# Fitting a helical minibinder to a Sutterella H-NS-like protein

How can a binder grip a long helix whose surface mixes aliphatic and aromatic side chains with charged ones? It has to cover the nonpolar groups without crowding them, while leaving each charge with water or a partner. The target posing this problem is the DNA-binding protein H-NS-like C-terminal domain-containing protein from Sutterella.

Target sequence, possibly one domain of the protein: MTTDEILNKVANHRQKQRELEEEWGQLREQALQECLRLIETFEFSASELNFGKDGRQAKPVIKNVGAPKFQNPDGPETWTGRGKRPAWYIKAKEAGFTDEDMFIEPAAADTEALPT

Starting minibinder: SESAAEREYRQAKKNEKLMELQLKRFRKIIKALILIHPIMNLRMIAAAKKAAAGGKAKKKSPEDIEADELQDELDDVMDEIDDIEDEMAEVEAQ

Computed backbone of the complex, before any changes:
Amino acid sequence: MTTDEILNKVANHRQKQRELEEEWGQLREQALQECLRLIETFEFSASELNFGKDGRQAKPVIKNVGAPKFQNPDGPETWTGRGKRPAWYIKAKEAGFTDEDMFIEPAAADTEALPT
Amino acid sequence: SESAAEREYRQAKKNEKLMELQLKRFRKIIKALILIHPIMNLRMIAAAKKAAAGGKAKKKSPEDIEADELQDELDDVMDEIDDIEDEMAEVEAQ
Repeated sequence: MTTDEILNKVANHRQKQRELEEEWGQLREQALQECLRLIETFEFSASELNFGKDGRQAKPVIKNVGAPKFQNPDGPETWTGRGKRPAWYIKAKEAGFTDEDMFIEPAAADTEALPT
Repeated sequence: SESAAEREYRQAKKNEKLMELQLKRFRKIIKALILIHPIMNLRMIAAAKKAAAGGKAKKKSPEDIEADELQDELDDVMDEIDDIEDEMAEVEAQ
């Protein structure tokens, strides 16, 4: 492949990427409108939505039925027990934590488990 | 050993693929968002019916049954999103 052929292919890929970015902007606007509809319908407050944070700790509102069942012993993550197992859950099992160790209940964690 | 042009091509091809996967992922996120509203509405209706019956309703309402079905669909969509994210990580590692 000549240098000119390579550079032409680069230009084509970059053009396709720009087209995809434009479509993404339109979809983002649709997603924003769905979020606003949910906030208005269910009257969520700014404190409930964690607006006082940069959004780093925000969890998906998508899971509105499943209460968290398992707590990451080495982080803030939780899991409902539904769907795909999170990577932290797999790592915790490899480290020797059991389902009972991670199960969410008051003061149930009887270990100061090693972070991993 | 790779020329500057060849490196640029490999990166541009990779960037297009990642953007394509991001769109696929985002379409699934929108599907998940659309599911939340009817699930929450059905749960609210079921709760109102239970309250009207004095909290003694022992049988799952039709609204809770339908909300459970939609929740299962939402869980499936979330699994699809996770799979797309795994594919994106795989492409980024190339």

All structures and binding effects described here are inferred by computation, not observed in experiments. Each variant is made from, and compared with, the best design so far, called the parent.

## Variant 1

What does L23W, placing a large indole ring in the binder's first helix, do?

Result: Predicted affinity decreases, and the parent stays. Binder Leu23 rests against target Glu23, Trp24 and Leu27. The tryptophan variant cannot be placed reliably on the target, so its contacts are unknown, though the ring may simply be too bulky.

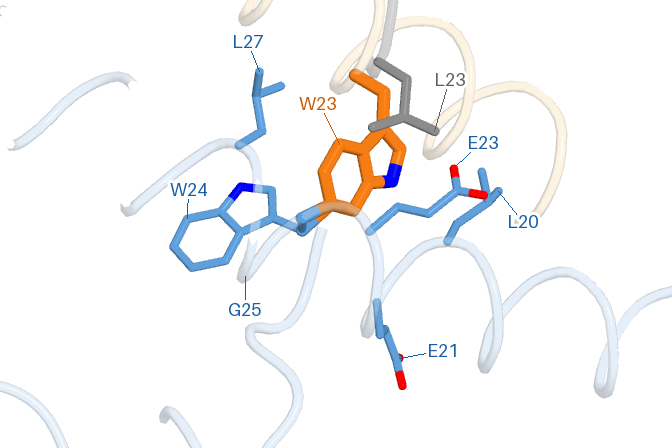
L23W, with the old side chain gray, the new one orange, and target residues including Glu23, Trp24 and Leu27 blue. These views use one predicted model apiece and draw its polar contacts as dashes; the description keeps to bonds found in a majority of the models.

## Variant 2

How does F26M, trading a ring for a flexible thioether in the first helix, fare?

Result: It outperforms the parent in silico and is carried forward. Binder Phe26 touches target Trp24, Leu27, Arg28 and Ala31, and Met26 keeps all but Ala31. Binder Leu33 gains target Glu34, while binder Met19 loses target Gln17. Methionine plausibly adapts to this surface better than a rigid ring.

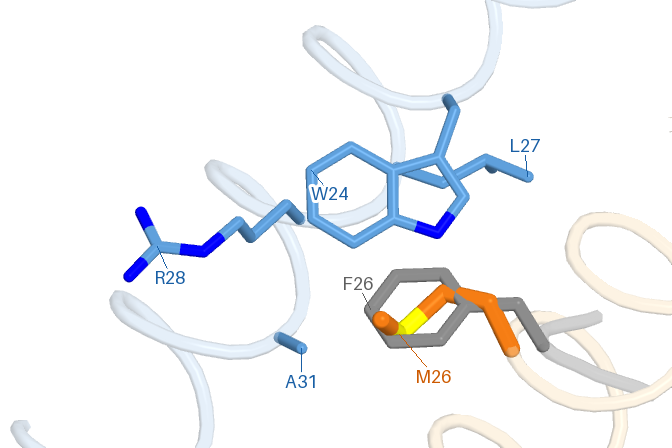
F26M beside target Trp24, Leu27, Arg28 and Ala31.

## Variant 3

What follows when M40K adds a positive charge farther along the first helix?

Result: Computed binding is about the same, so the parent remains. Binder Met40 and Lys40 both lie against target Phe42, suggesting that lysine's methylene chain can stand in for methionine.

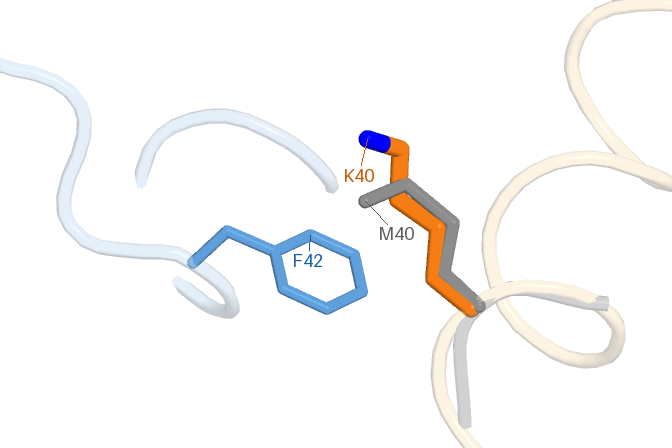
M40K beside target Phe42, with the old binder overlaid on the new pose.

## Variant 4

What is the effect of Q22K, replacing an amide with an amine in the first helix?

Result: Predicted affinity increases, making this the new parent. Binder Gln22 only grazes target Trp24, whereas Lys22 settles against it. Lysine can lay its hydrocarbon stem along an indole and attract the ring's electrons with its charge, either of which might explain the gain.

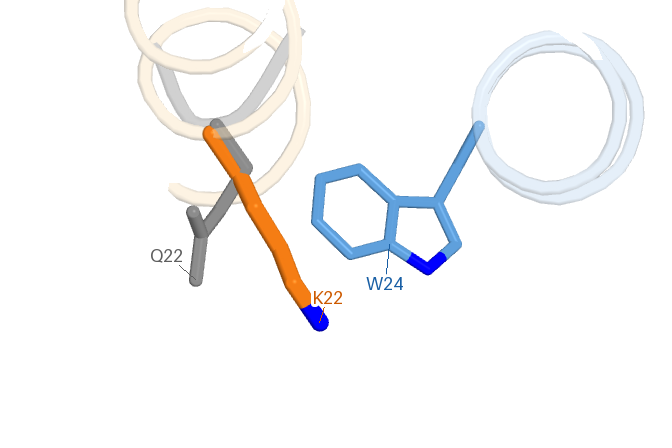
Q22K beside target Trp24, with the old binder overlaid on the new pose.

## Variant 5

How does the binder respond to M26Y, which puts a phenol in its first helix?

Result: Computed binding goes down sharply, and Met26 is retained. In this parent, binder Met26 contacts target Trp24 and Leu27. Tyr26 also reaches target Arg28 and Ala31, but binder Lys22 loses Trp24. As with phenylalanine, a ring touches more of the target yet seems to fit less well.

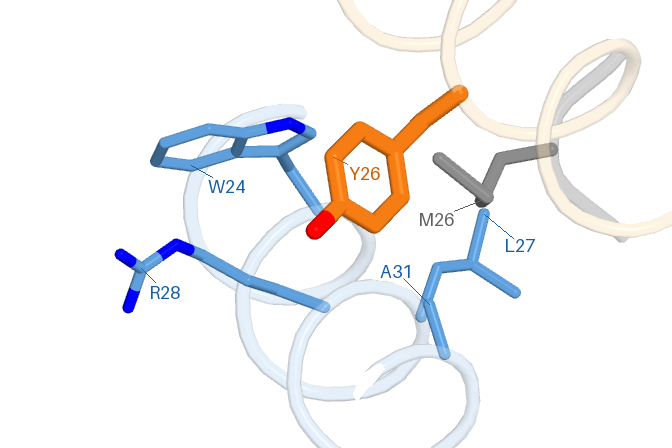
M26Y among target Trp24, Leu27, Arg28 and Ala31.

## Variant 6

What comes of L23V/I34K/N41T, all in the first helix?

Result: Computed binding goes up, and all three edits enter the parent. Binder Val23 keeps leucine's contacts with target Leu20, Glu23 and Trp24 but releases Leu27. Binder Lys34, like isoleucine, touches target Glu34, now with a complementary charge. Binder Asn41 brushes target Thr41 and Phe42, and its replacement brushes only Phe42.

Elsewhere, binder Met26, His37 and Met40 pick up target Arg28, Phe42 and Phe44, respectively. The smaller valine may let the helices settle together, but no single edit can be credited.

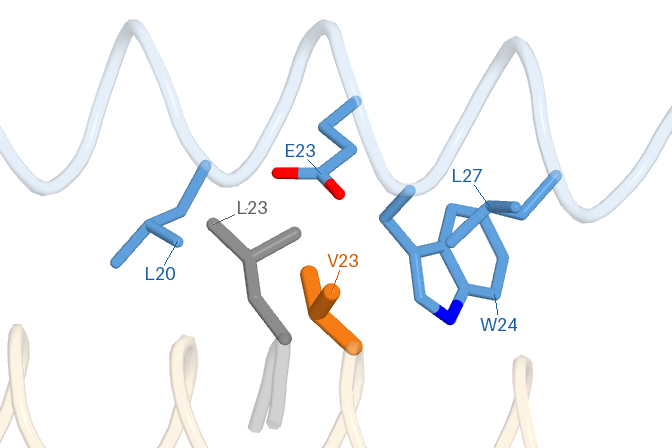
L23V beside target Leu20, Glu23, Trp24 and Leu27.

## Variant 7

What happens when L33H brings a polar ring into the first helix?

Result: The variant underperforms in silico and is dropped. Binder Leu33 covers target Ala31, Glu34 and Cys35, while His33 meets Cys35 and Leu38. This largely nonpolar patch probably offers an imidazole little in return for the water it sheds.

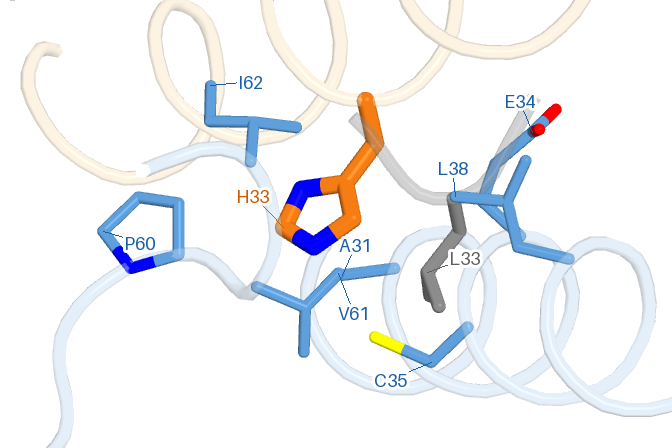
L33H with nearby target residues, including Ala31, Glu34, Cys35 and Leu38.

## Variant 8

How does M44K, a charge late in the first helix, compare with the parent?

Result: Predicted affinity holds roughly steady, and Met44 stays. Binder Lys44 preserves methionine's contact with target Phe42. Binder Lys22 loses target Trp24, and binder Asp86 loses its salt bridge to target Lys84, without evident cost.

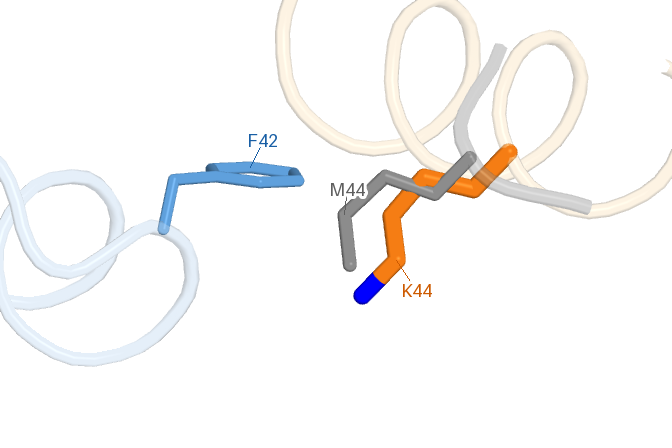
M44K next to target Phe42.

## Variant 9

What does M26G/I30T/D72E, spread over the first and second helices, do?

Result: Predicted affinity decreases, and none of the edits is kept. Binder Met26 lies against target Trp24, Leu27 and Arg28, and binder Ile30 against target Leu27, Gln30 and Ala31. Gly26 and Thr30 hardly reach this surface. Binder Glu72 lacks aspartate's faint contact with target Arg82.

Binder His37 gains a hydrogen bond to target Thr41, while binder Met40 loses target Phe44. Lost nonpolar packing and glycine's poor helix propensity are likely causes, although the edits are not separated.

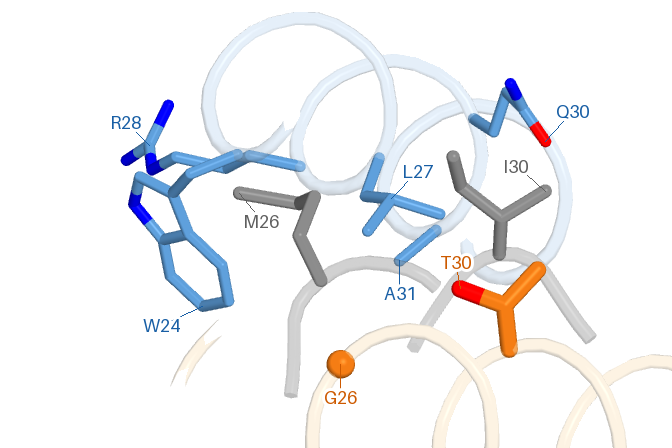
M26G/I30T facing target Trp24, Leu27, Arg28, Gln30 and Ala31.

## Variant 10

What is the effect of branching a first-helix side chain with M19I?

Result: It performs much like the parent in silico and is not adopted. Binder Met19 and Ile19 both contact target Gln17, Leu20, Glu21 and Trp24, so either nonpolar shape appears adequate. The distant bridge from binder Asp86 to target Lys84 disappears.

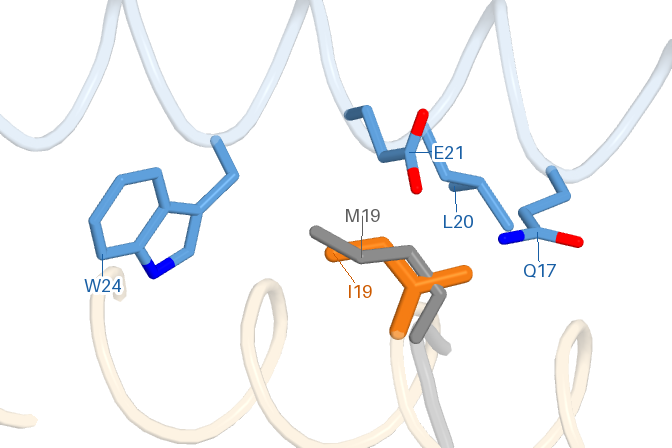
M19I among target Gln17, Leu20, Glu21 and Trp24.

## Variant 11

How does K34H, exchanging an amine for an imidazole in the first helix, fare?

Result: Computed binding scarcely moves, and Lys34 remains. Both binder residues touch target Glu34, though binder His37 now loses target Thr41. Since histidine is mostly neutral, a full positive charge seems unnecessary here.

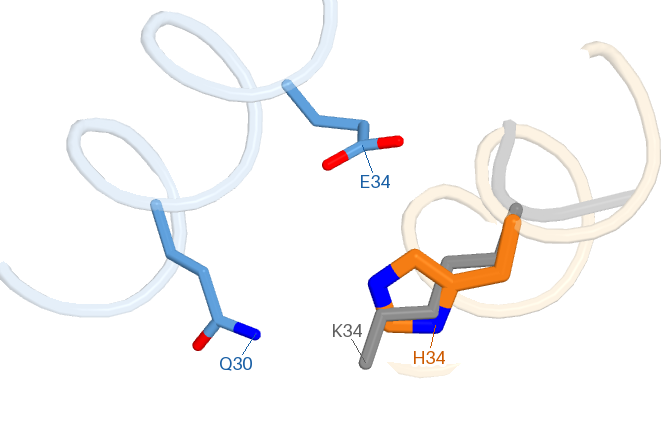
K34H near target Gln30 and Glu34, with the old binder overlaid on the new pose.

## Variant 12

What follows from R27K/A53K/M88I, with two edits in the first helix and one in the second?

Result: Predicted affinity is essentially unchanged, and the parent stays. Binder Lys27 reproduces arginine's salt bridge to target Glu23 and its contact with target Leu27. Binder positions 53 and 88 have no lasting contact with the target before or after. Binder Lys22 again loses target Trp24 without penalty, so that contact may not fully explain the benefit of Q22K.

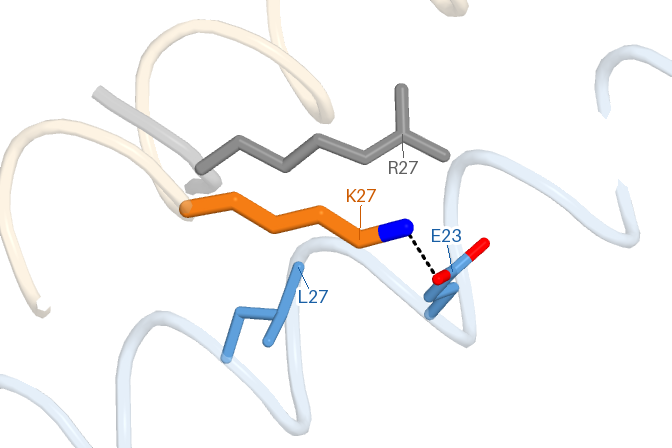
R27K beside target Glu23 and Leu27.

## Variant 13

What does the first-helix edit M40K do in the current parent?

Result: Computed binding again stays about level, and Met40 is kept. Binder Met40 now spans target Phe42 and Phe44, and so does Lys40, presumably through its hydrocarbon stem. Binder Asp86 loses its pairing with target Lys84.

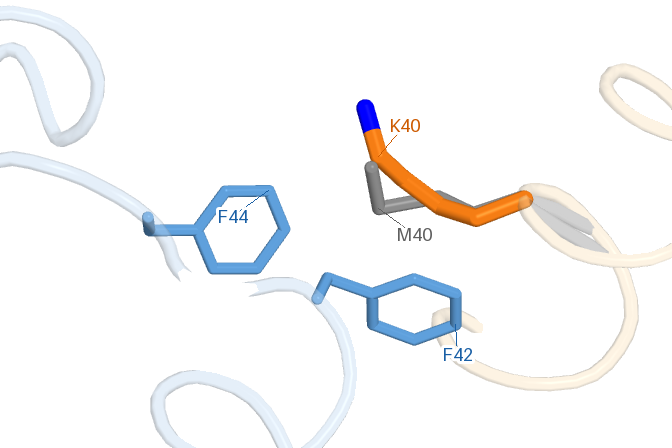
M40K against target Phe42 and Phe44, with the old binder overlaid on the new pose.

## Variant 14

How does Q71H, introducing a ring in the second helix, compare?

Result: The variant roughly ties with the parent in silico and is set aside. Binder Gln71 touches Val65 in a target loop, whereas His71 finds no stable partner. The bridge from binder Asp86 to target Lys84 also goes, suggesting that these loop contacts contribute little.

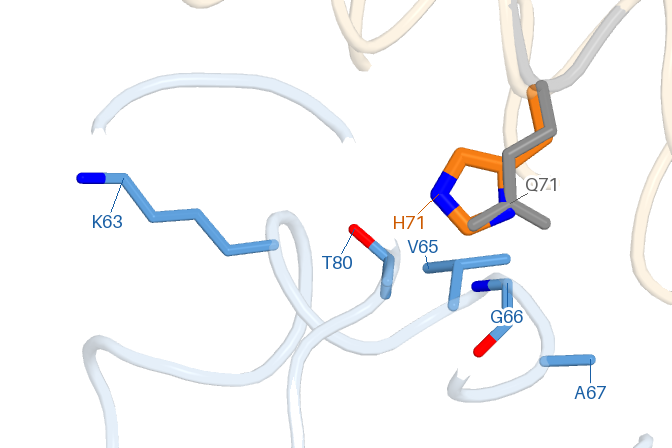
Q71H near target Lys63, Val65 and Thr80, with the old binder overlaid on the new pose.

## Variant 15

What happens when R27F/L33E/H37I redistributes polarity along the first helix?

Result: Computed binding goes down, leaving the parent in place. Binder Phe27 loses arginine's bridge to target Glu23 and only skims target Leu27. Binder Glu33 gives up target Ala31 and Cys35 and remains beside the like-charged Glu34. Binder Ile37 keeps histidine's contacts with target Leu38, Thr41 and Phe42, adding target Arg37.

Binder Met40, Met44 and Asp86 lose target Phe44, Phe42 and Lys84, respectively. A penalty from Glu33 would agree with L33H, but the blame cannot be assigned to one edit.

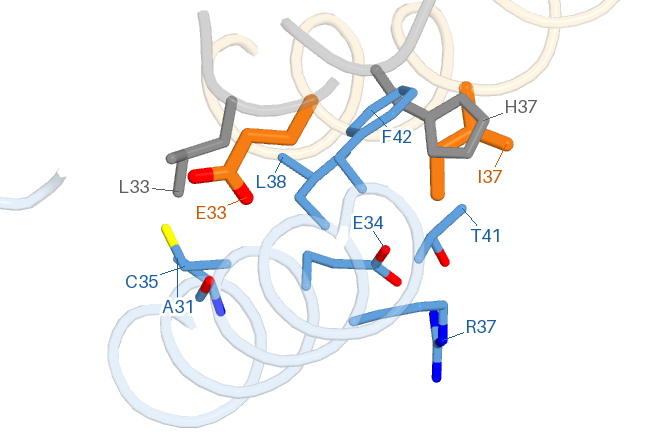
L33E/H37I along target Ala31, Glu34, Cys35, Arg37, Leu38, Thr41 and Phe42.

## Variant 16

What does shortening a second-helix amide with Q71N do?

Result: There is little change in predicted affinity, and Gln71 stays. Binder Asn71 lacks glutamine's contact with target Val65, and binder Asp86 parts from target Lys84. As with Q71H, both contacts look dispensable.

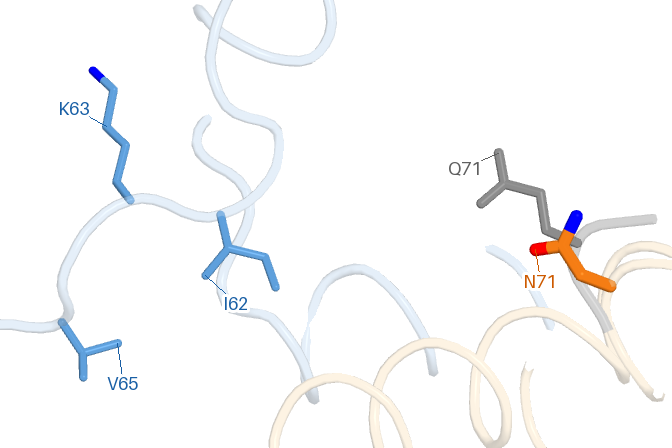
Q71N near target Ile62, Lys63 and Val65.

## Variant 17

How does V23I, adding one carbon in the first helix, fare?

Result: It underperforms the parent in silico, so Val23 is retained. Binder Ile23 keeps valine's contacts with target Leu20, Glu23 and Trp24 and reaches Leu27, as leucine does. Binder Asp82 gains a salt bridge to target Lys63, while binder Asp86 loses its bridge to target Lys84. Taken with the leucine and tryptophan designs, this suggests that extra bulk here hinders a close fit.

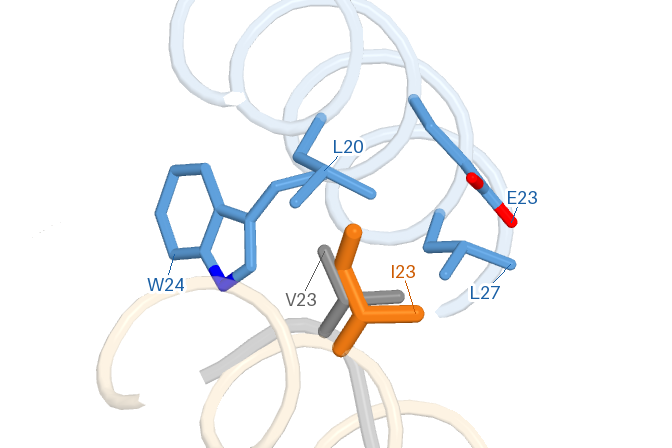
V23I beside target Leu20, Glu23, Trp24 and Leu27.

## Variant 18

What comes of D72Y/D76L/D86A, removing negative charges from the second helix?

Result: Computed binding is about the same, and the parent stands. Binder Asp72 and Asp76 graze target Arg82, and binder Asp86 pairs with target Lys84. None of the replacements holds a contact. Salt bridges exposed to water often contribute little, which may be the case here.

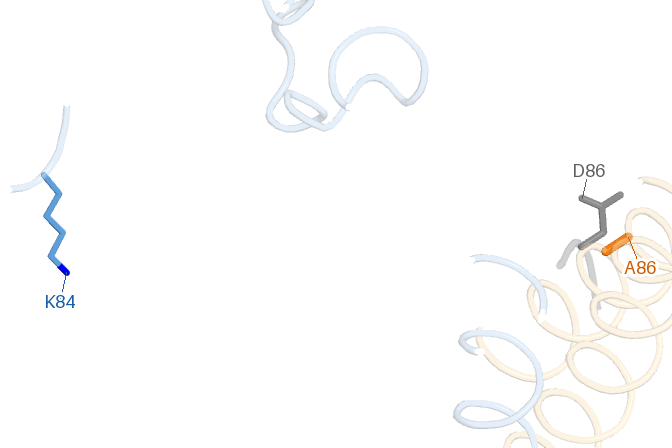
D86A near target Lys84.

## Variant 19

What is the effect of R27V, putting a short nonpolar side chain in the first helix?

Result: Predicted affinity barely shifts, and Arg27 stays. Binder Val27 keeps the contact with target Leu27 but cannot bridge to target Glu23, and binder Asp86 loses target Lys84. Neither salt bridge appears essential.

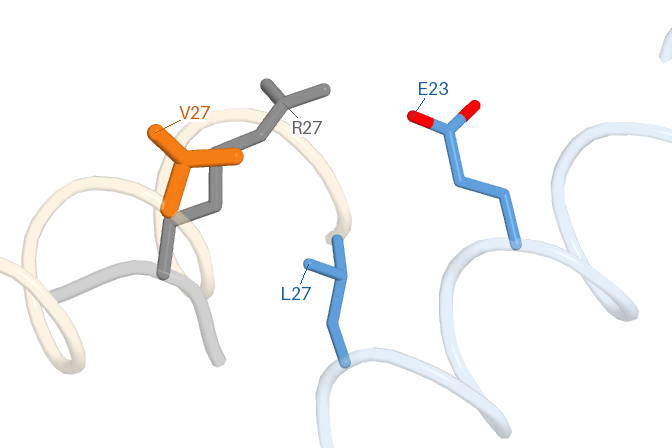
R27V beside target Glu23 and Leu27.

## What this target wants from a binder

The best design is variant 6, which carries Q22K/L23V/F26M/I34K/N41T relative to the start. It far outperforms the starting design in silico, and its interface is predicted with confidence.

Final sequence: SESAAEREYRQAKKNEKLMELKVKRMRKIIKALKLIHPIMTLRMIAAAKKAAAGGKAKKKSPEDIEADELQDELDDVMDEIDDIEDEMAEVEAQ

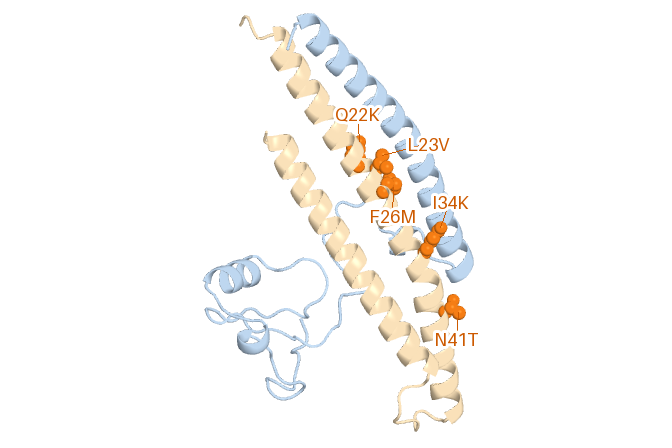
The final complex, with the target pale blue, the binder pale orange, and side chains that differ from the start as orange spheres.

The predictions favor a long binder helix running along the target from Ile6 to Phe44, with the most sensitive tested positions facing target Leu20 through Cys35. Around target Trp24 and Leu27, they favor lysine at binder position 22, a compact valine at 23 and a flexible methionine at 26. Leucine suits binder position 33, over target Ala31 and Cys35. Binder Ile30 probably supports this nonpolar core, although it is edited only in combination, as is binder His37.

The predictions are more permissive elsewhere on the binder. Position 19 accepts methionine or isoleucine, 27 arginine, lysine or valine, 34 lysine or histidine, and 40 and 44 methionine or lysine. The tested contacts between the second helix and the target's loops seem to matter little.

The predictions disfavor added bulk at binder position 23, aromatic rings at 26 and polar groups at 33, and probably also shrinking 26 and 30 together. On this target, computed binding appears to reward a well-fitted core more than additional contacts or salt bridges.